A tyrosine sits in the middle of this site, on a helix that offers basic side chains to one side of it and a run of aliphatic ones to the other. The target was the competence protein ComK from Bacillales, and the binder was a helical minibinder of 80 residues. All structures and changes in binding described here were computed, with nothing measured at the bench.

Target sequence: MKLKKTMQKILMLNETLCLVPHYEGKISSIIYTKDESFKFEEKVETIINSYCLQFASNLQGRIQASRERFSFIKNPPIVISELNTIVAMQLPVLHYPESMWILDLSFNVEKTNKQSVIEFHNGLNFKIPLSKNAVMDRKRNAYQLVVECLNIQKKQK

Starting binder: SDEEEEDLQEDIADMNRLLSLFFAGLGDEEEAASSSSSAAALRRRIRRLTPEQREVFMRFLRTLFPPATIRRVQRRMRQE

Folding the sequences together gives this model.
């Protein structure tokens, strides 16, 4: 049963929109896909690290590479897989000190007062305690990583 | 509205920036250094791509922008 849930998390990677901290009893995270959500006992960063391990890397190494690329910014985006164009970015959430991680980068950003609301294509949305400009700056760093992945794939064609 | 127009112009500028990164990957240093941010510039620069390159660039856009945003920018490019 625990192995089945772990394999299900890995198999959902291509359908995943985001992973959000959520503490309720033994639950530490929620993974949102296009169609439904799944609650897990593992923390968001543990799950992201397991995605990195699936592609022969780890979260710490991916973060360090990104920090050097982006002049040591806090909470940079990372590449999980160059060949599969899997890039994840981080955003703060209102109720917890940990970041949410976003895998579907095509989300919309709307200004609301001094903060933002992000919205995925399926209507799922979150309030983000950053200005729209700050969210867009993080998204632009992720753009650079996506372009680098696709250029690598094109050169290996 | 003024706010909607500002958002559209920011999206167009972001797409021009993405295109500059794309040209850098192609080895076109002149286009990679472009500071252009207008819809007219975006249209002209996309037209310089081969059909194959344009399809790759459109995949970048679909990965990074909401479909509605792409449609609005395409409409603006046609109007200019």
């Amino acid at each position: 049963m625990k192995l089945k849930k772990t394999m299900q998390k890995i198999l959902m990677l291509n359908e995943t929109l985001c992973l959000v901290p959520h503490y309720e009893g033994k639950i530490s995270s929620i993974i949102y896909t296009k169609d439904e959500s799944f609650k897990f006992e593992e923390k968001v960063e543990t799950i992201i690290n397991s995605y990195c391990l699936q592609f022969a890397s780890n979260l710490q190494g991916r973060i360090q590479a990104s920090r050097e690329r982006f002049s040591f910014i806090k909470n940079p985006p990372i590449v999980i897989s160059e060949l599969n164009t899997i890039v994840a970015m981080q955003l703060p959430v209102l109720h917890y000190p940990e970041s949410m991680w976003i895998l579907d980068l095509s989300f919309n950003v709307e200004k609301t007062n001094k903060q933002s609301v992000i919205e995925f294509h399926n209507g799922l949305n979150f309030k983000i305690p950053l200005s729209k400009n700050a969210v867009m700056d993080r998204k632009r760093n992720a753009y650079q990583l996506v372009v680098e992945c696709l250029n690598i794939q094109k050169k290996q064609k | 509205s003024d706010e909607e127009e500002e958002d559209l112009q920011e999206d167009i500028a972001d797409m021009n920036r993405l295109l500059s990164l794309f040209f850098a990957g192609l080895g076109d240093e002149e286009e990679a250094a472009s500071s252009s941010s207008s819809a007219a510039a975006l249209r002209r620069r996309i037209r310089r791509l081969t059909p194959e390159q344009r399809e790759v660039f459109m995949r970048f856009l679909r990965t990074l922008f909401p479909p509605a945003t792409i449609r609005r920018v395409q409409r603006r490019m046609r109007q200019e």

That tyrosine is Y143. In the starting model, binder L64 on helix 4 and F65 in the following loop both leaned against it, while binder L21 and F60 met the target around V147. Toward the basic end, D7 and D14 on binder helix 1 formed salt bridges with target K132 and R140, respectively.

## Trial 1: T63K

The replacement T63K, on binder helix 4, produced a large increase in predicted affinity. The threonine had only grazed target L105, S106 and V146. The lysine lay against T85 and V146 and hydrogen-bonded to the backbone of T85, while its own backbone bonded to that of S106. Binder L21 also gained contact with target Y143. A longer side chain probably spanned a gap that the short, branched threonine could not. This variant became the working design.

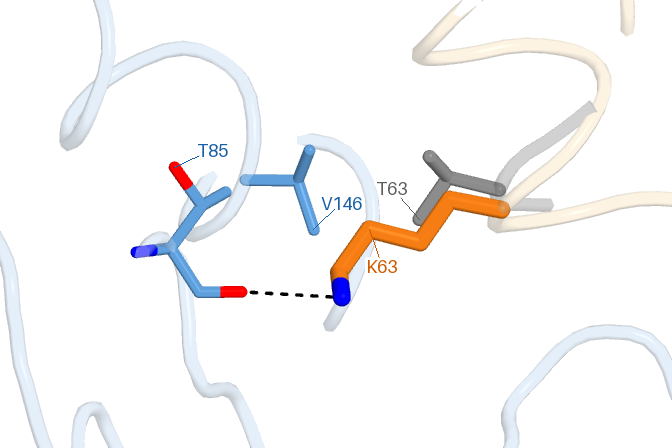
T63K beside target T85 and V146, with the old side chain in gray, the new one in orange and target residues in blue. In every panel, a dashed line is a polar contact in that particular model; the text counts only contacts that most of the models share.

## Trial 2: D14F and L64M

Predicted affinity decreased sharply when D14F on helix 1 was combined with L64M on helix 4. Binder D14 had paired with target R140 and rested on Y143. L64 had nestled among target L105, Y143 and V146, with a backbone hydrogen bond to K139. The variant could not be placed reliably on the target, so there were no new contacts to read. Losing the charge pair, reshaping the leucine's contact, or both could have been responsible, and neither replacement was kept.

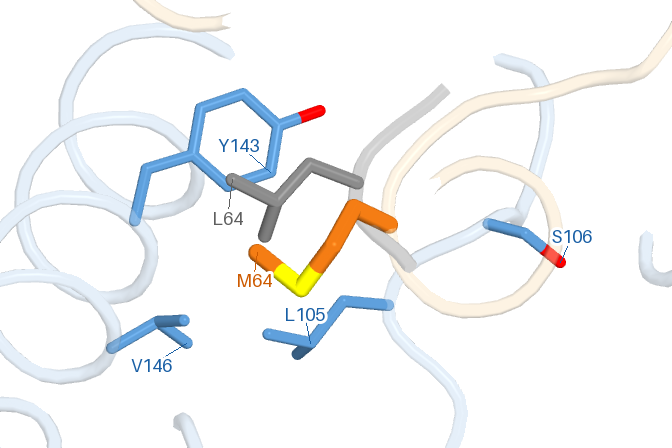
L64M with target L105, S106, Y143 and V146.

## Trial 3: R17D

Reversing a charge on helix 1 with R17D caused a large decrease in predicted affinity. The binder arginine had stood close to target R140, so an acid might have seemed the better neighbour, yet the aspartate found no lasting partner. Binder D14 and L21 also lost their packing against target Y143, and binder V56 came away from L150. Perhaps an acid one turn from D14 disturbed the helix or its seating, although the contacts did not establish the cause. R17 stayed.

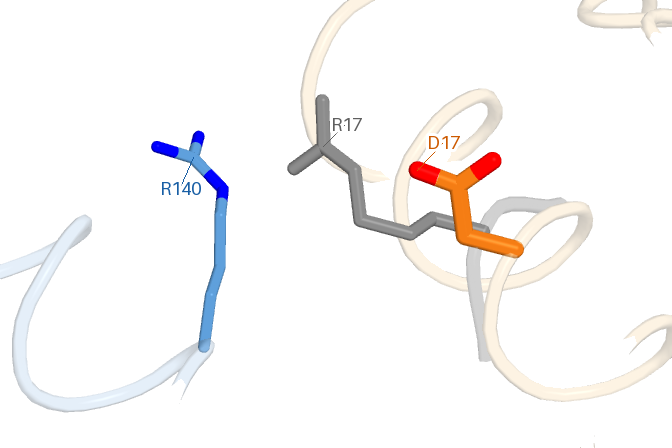
R17D and target R140.

## Trial 4: F60I

With F60I on helix 4, predicted affinity increased. The phenylalanine had been lying against target V146 and L150; the isoleucine kept L150 and met V147 in place of V146. On helix 1, binder D14 gained a hydrogen bond to target Y143. A compact aliphatic side chain may have fitted this patch of valines and leucine better than a broad ring, allowing both helices to settle. I60 joined K63 in the working design.

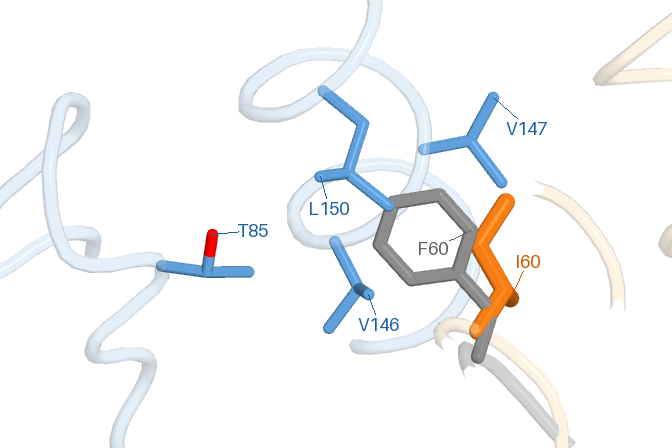
F60I among target T85, V146, V147 and L150.

## Trial 5: L26Y

L26Y, on helix 1, left predicted affinity essentially unchanged. Where the leucine had just brushed target K154, the tyrosine rested against it, but the hydrogen bond from binder D14 to target Y143 disappeared. The gain and loss may have cancelled, or neither may have mattered much. The working design retained L26.

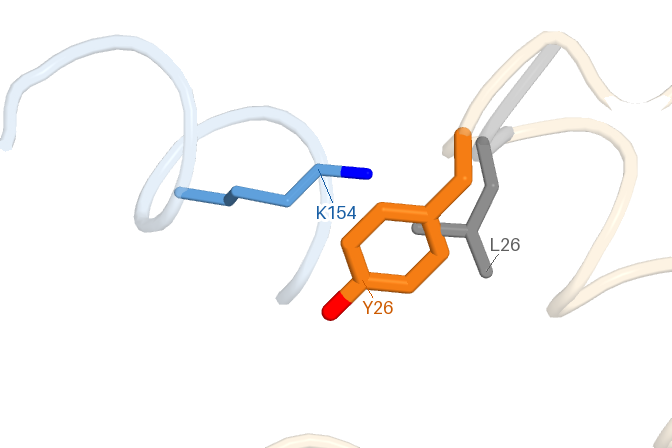
L26Y next to target K154.

## Trial 6: L18V and G25Q

Two replacements on helix 1, L18V and G25Q, together increased predicted affinity. The valine stayed against target Y143, as the leucine had. The glycine had made only glancing contact with target N151, whereas the glutamine lay across V147 and E148, and binder F22 also came onto V147.

Glutamine offers more surface than glycine and is more comfortable in a helix, which made position 25 a plausible source of the gain. Neither replacement was tested alone, however, so the credit belonged to the pair. Both were carried forward.

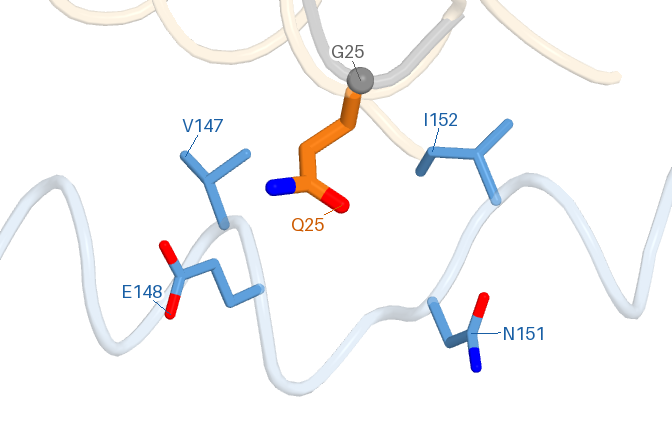
G25Q with target V147, E148, N151 and I152.

## Trial 7: D14F and V18M

A large decrease in predicted affinity followed D14F and V18M, both on helix 1. In the working design, D14 had formed a salt bridge with target R140 and a hydrogen bond with Y143, and both binder residues had pressed against that tyrosine. No dependable bound arrangement emerged for the variant, and it was set aside.

Both variants containing D14F had now fared badly, suggesting that this spot favored a small acid over a bulky, uncharged ring. Each had carried a second replacement, so this remained an inference.

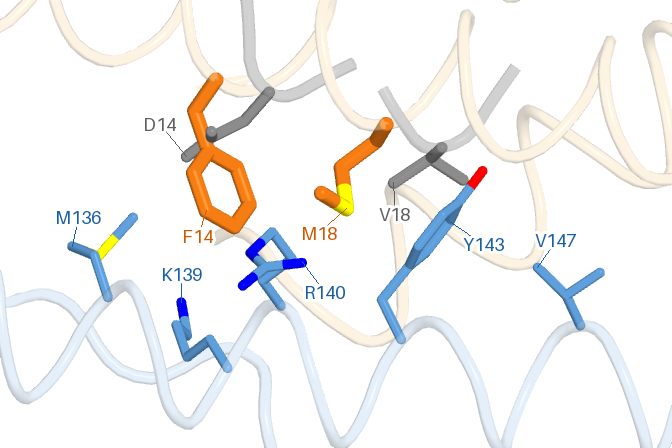
D14F and V18M with target M136, K139, R140, Y143 and V147.

## Trial 8: L26I and V56I

Pairing L26I on helix 1 with V56I on helix 4 made no appreciable difference to predicted affinity. Both original residues had contacted target I152. Afterwards, binder I26 only skimmed N151, while I56 sat against L150. This end of the interface appeared to accept more than one arrangement of aliphatic side chains. Neither replacement was adopted.

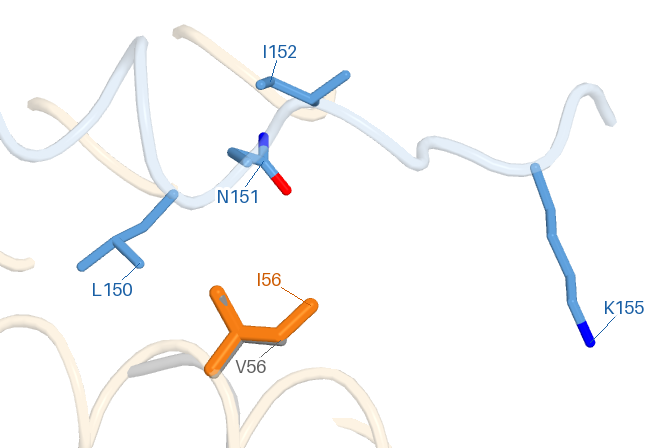
V56I near target L150, N151, I152 and K155.

## Trial 9: Q53T

Predicted affinity held level with Q53T on helix 4. The glutamine had had no consistent partner, while the threonine touched target Q156 and hydrogen-bonded to it. Q156 lies almost at the end of the target chain, where a new hydrogen bond may do little more than replace one to water. The working design kept Q53.

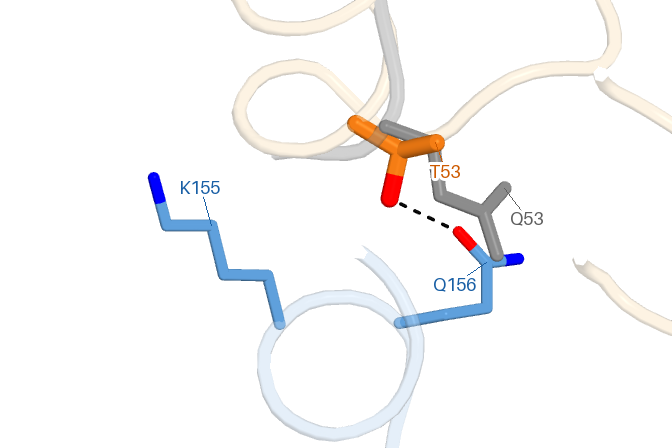
Q53T beside target K155 and Q156.

## Trial 10: D7G and P66A

D7G on helix 1 and P66A in the loop after helix 4 left predicted affinity about where it was. The glycine gave up the salt bridge to target K132, and the alanine scarcely reached S106 and N108, on which the proline had rested. The backbone hydrogen bond between binder K63 and target S106 went too.

Meanwhile, binder E10 took over the pairing with K132, and binder R17 settled against target R140. These contacts may have made up for the losses, with one acid standing in for another a turn away. The pair was not carried forward.

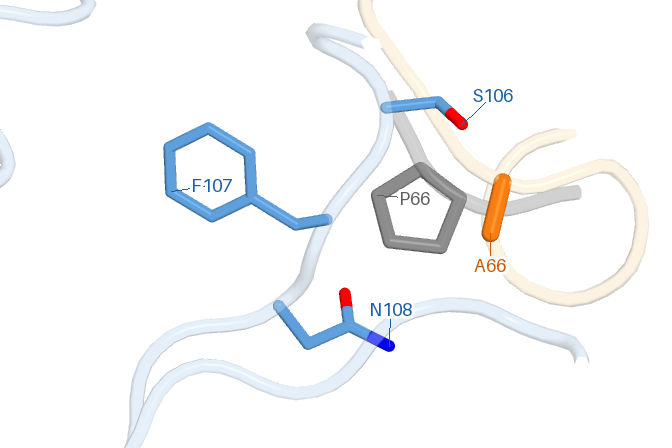
P66A with target S106, F107 and N108.

## Trial 11: L26I

On its own, L26I had little effect on predicted affinity. As in trial 8, this helix 1 position exchanged contact with target I152 for a faint touch on N151. Leucine, isoleucine and tyrosine had all performed similarly, so the exact packing here probably contributed little. L26 remained in place.

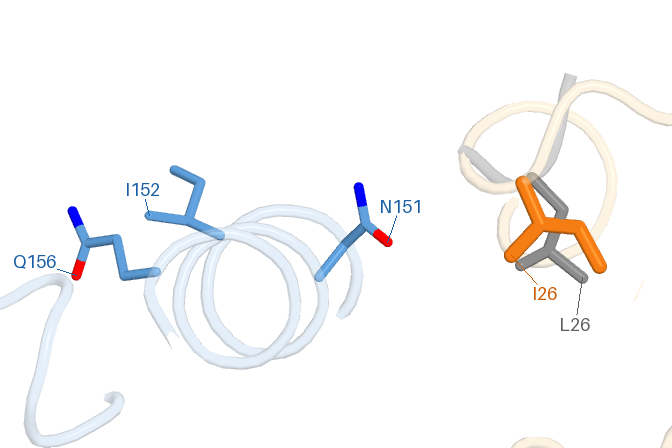
L26I near target N151, I152 and Q156.

## Trial 12: K63L

Predicted affinity was much the same after K63L on helix 4. The leucine preserved the contact with target V146 and the backbone hydrogen bond to S106, but lost the lysine's contact with T85. Binder Q25 gained a hydrogen bond to target N151.

Read alongside trial 1, this suggested that the positive charge was dispensable. Lysine and leucine both reach farther than threonine and both suit a helix better, and either property could explain their advantage. K63 stayed in the working design.

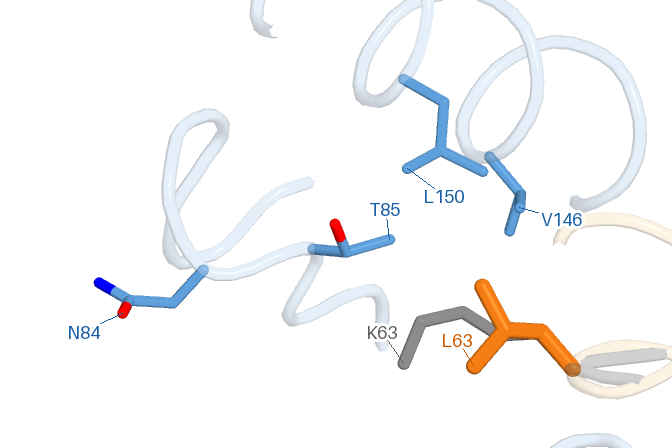
K63L with target N84, T85, V146 and L150.

## Trial 13: L64R

The single replacement L64R, on helix 4, decreased predicted affinity greatly. The leucine had occupied the hydrophobic niche formed by target L105, Y143 and V146, and with arginine there the binder had no trustworthy placement. The likely difficulty was burying a long, charged side chain among nonpolar ones, with target K139 and R140 adding positive charge nearby. L64 was retained.

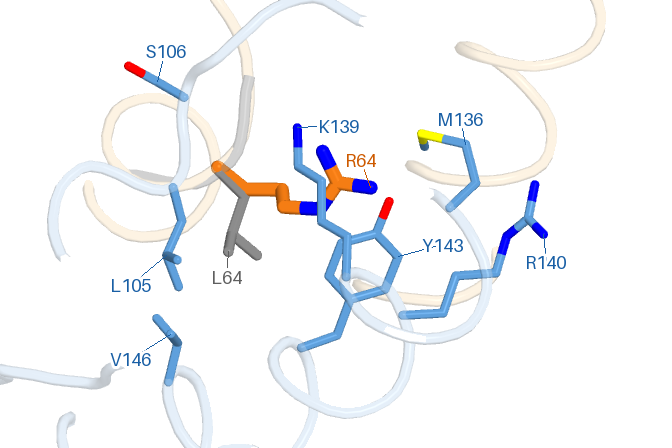
L64R, overlaid on the working design's pose, with target L105, S106, M136, K139, R140, Y143 and V146.

## Trial 14: L21F and L64F

L21F on helix 1 and L64F on helix 4 brought a steep decrease in predicted affinity. Binder F21 touched the same target residues as the leucine had: Y143, Q144 and V147. F64 likewise kept its predecessor's contacts and added packing against K139 and A142. Elsewhere, binder R17 came onto target R140, and binder P66 lost N108.

These modest changes did not account for so large a drop. The rings may have crowded a closely fitted surface around Y143, but their separate effects were unknown. Both leucines stayed.

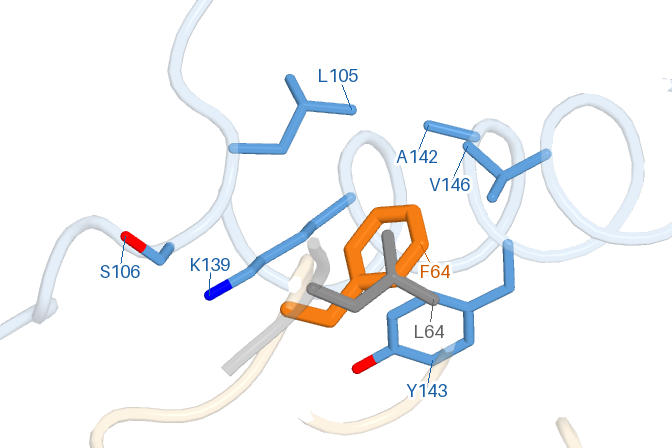
L64F among target L105, S106, K139, A142, Y143 and V146.

## Trial 15: V56L and R59K

No clear change in predicted affinity came from V56L and R59K on helix 4. Binder position 56 shifted from target I152 to L150, as it had with isoleucine. The arginine had only just reached L150, and the lysine made no persistent contact. Both replacements conserved the chemistry at apparently tolerant positions, and neither was taken up.

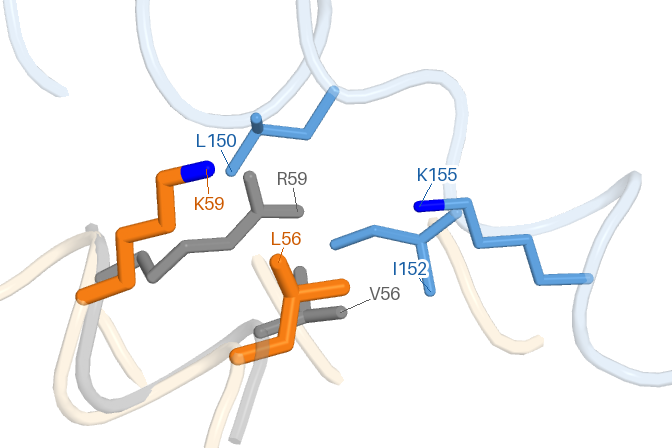
V56L and R59K with target L150, I152 and K155.

## Trial 16: F22Y

Adding a hydroxyl through F22Y, on helix 1, left predicted affinity roughly steady. The ring remained on target V147, while its other contact moved from I152 to the polar N151. Either aromatic residue seemed able to cover the valine. The working design kept F22.

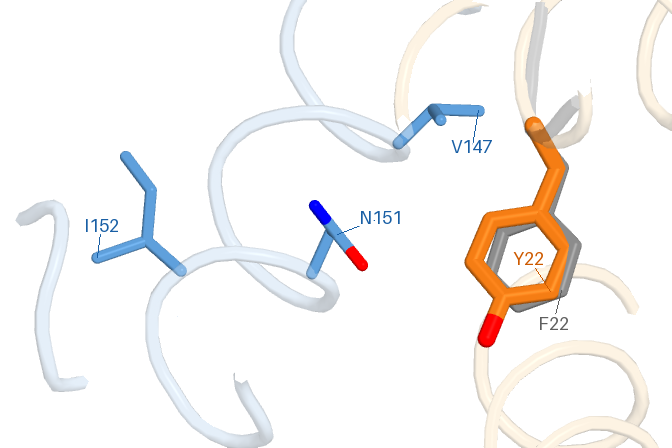
F22Y beside target V147, N151 and I152.

## Trial 17: P67Y

With P67Y on helix 5, predicted affinity hardly moved. The proline had lightly brushed target H121, and the tyrosine, despite its size, found no stable contact. Binder F22 gained a contact with target N151 without evident benefit. Position 67 probably lay outside the useful interface, and the replacement was left out.

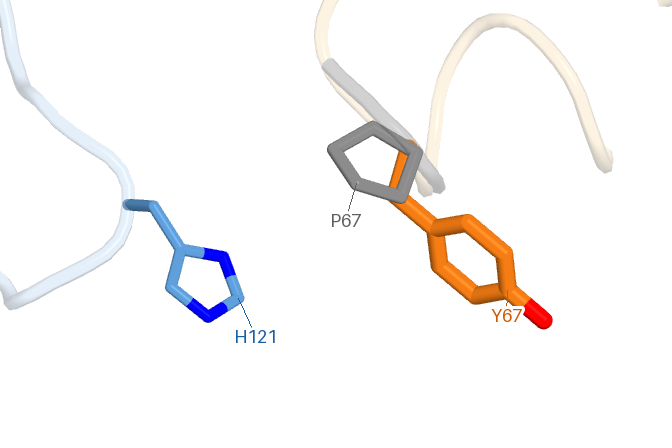
P67Y and target H121.

## The resulting design

The best design overall was the variant from trial 6, carrying L18V, G25Q, F60I and T63K. Its predicted affinity was far above that of the starting binder, and its interface was modelled with confidence.

Final binder: SDEEEEDLQEDIADMNRVLSLFFAQLGDEEEAASSSSSAAALRRRIRRLTPEQREVFMRILRKLFPPATIRRVQRRMRQE

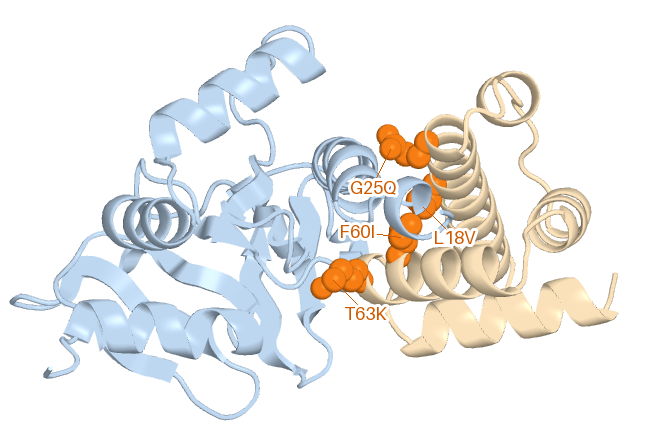
The whole final complex, with the target in pale blue, the binder in pale orange and the side chains that differ from the start as orange spheres.

## What ComK wants from a binder

The predictions favored two helices fitted closely around target Y143 and the aliphatic stretch of V146, V147 and L150. On binder helix 4, that meant leucine at 64, isoleucine in preference to phenylalanine at 60, and a side chain at 63 long enough to reach V146, whether lysine or leucine. On helix 1, the favored set was aspartate at 14 facing target R140 and Y143, arginine at 17, leucine at 21, and valine at 18 together with glutamine at 25. Binder F65 also lay against the tyrosine but was never varied.

The replacements tried at binder positions 7, 22, 26, 53, 56, 59, 66 and 67 made little predicted difference. The clearest things to avoid were arginine at 64 and aspartate at 17, each costly on its own. Phenylalanine at 14, methionine at 18 or 64, and phenylalanines at 21 and 64 appeared only in unfavorable pairs, so their individual costs were less certain. Overall, the models preferred a snug, largely aliphatic core with an acid beside target R140, and gave no reward for extra aromatic bulk at its centre.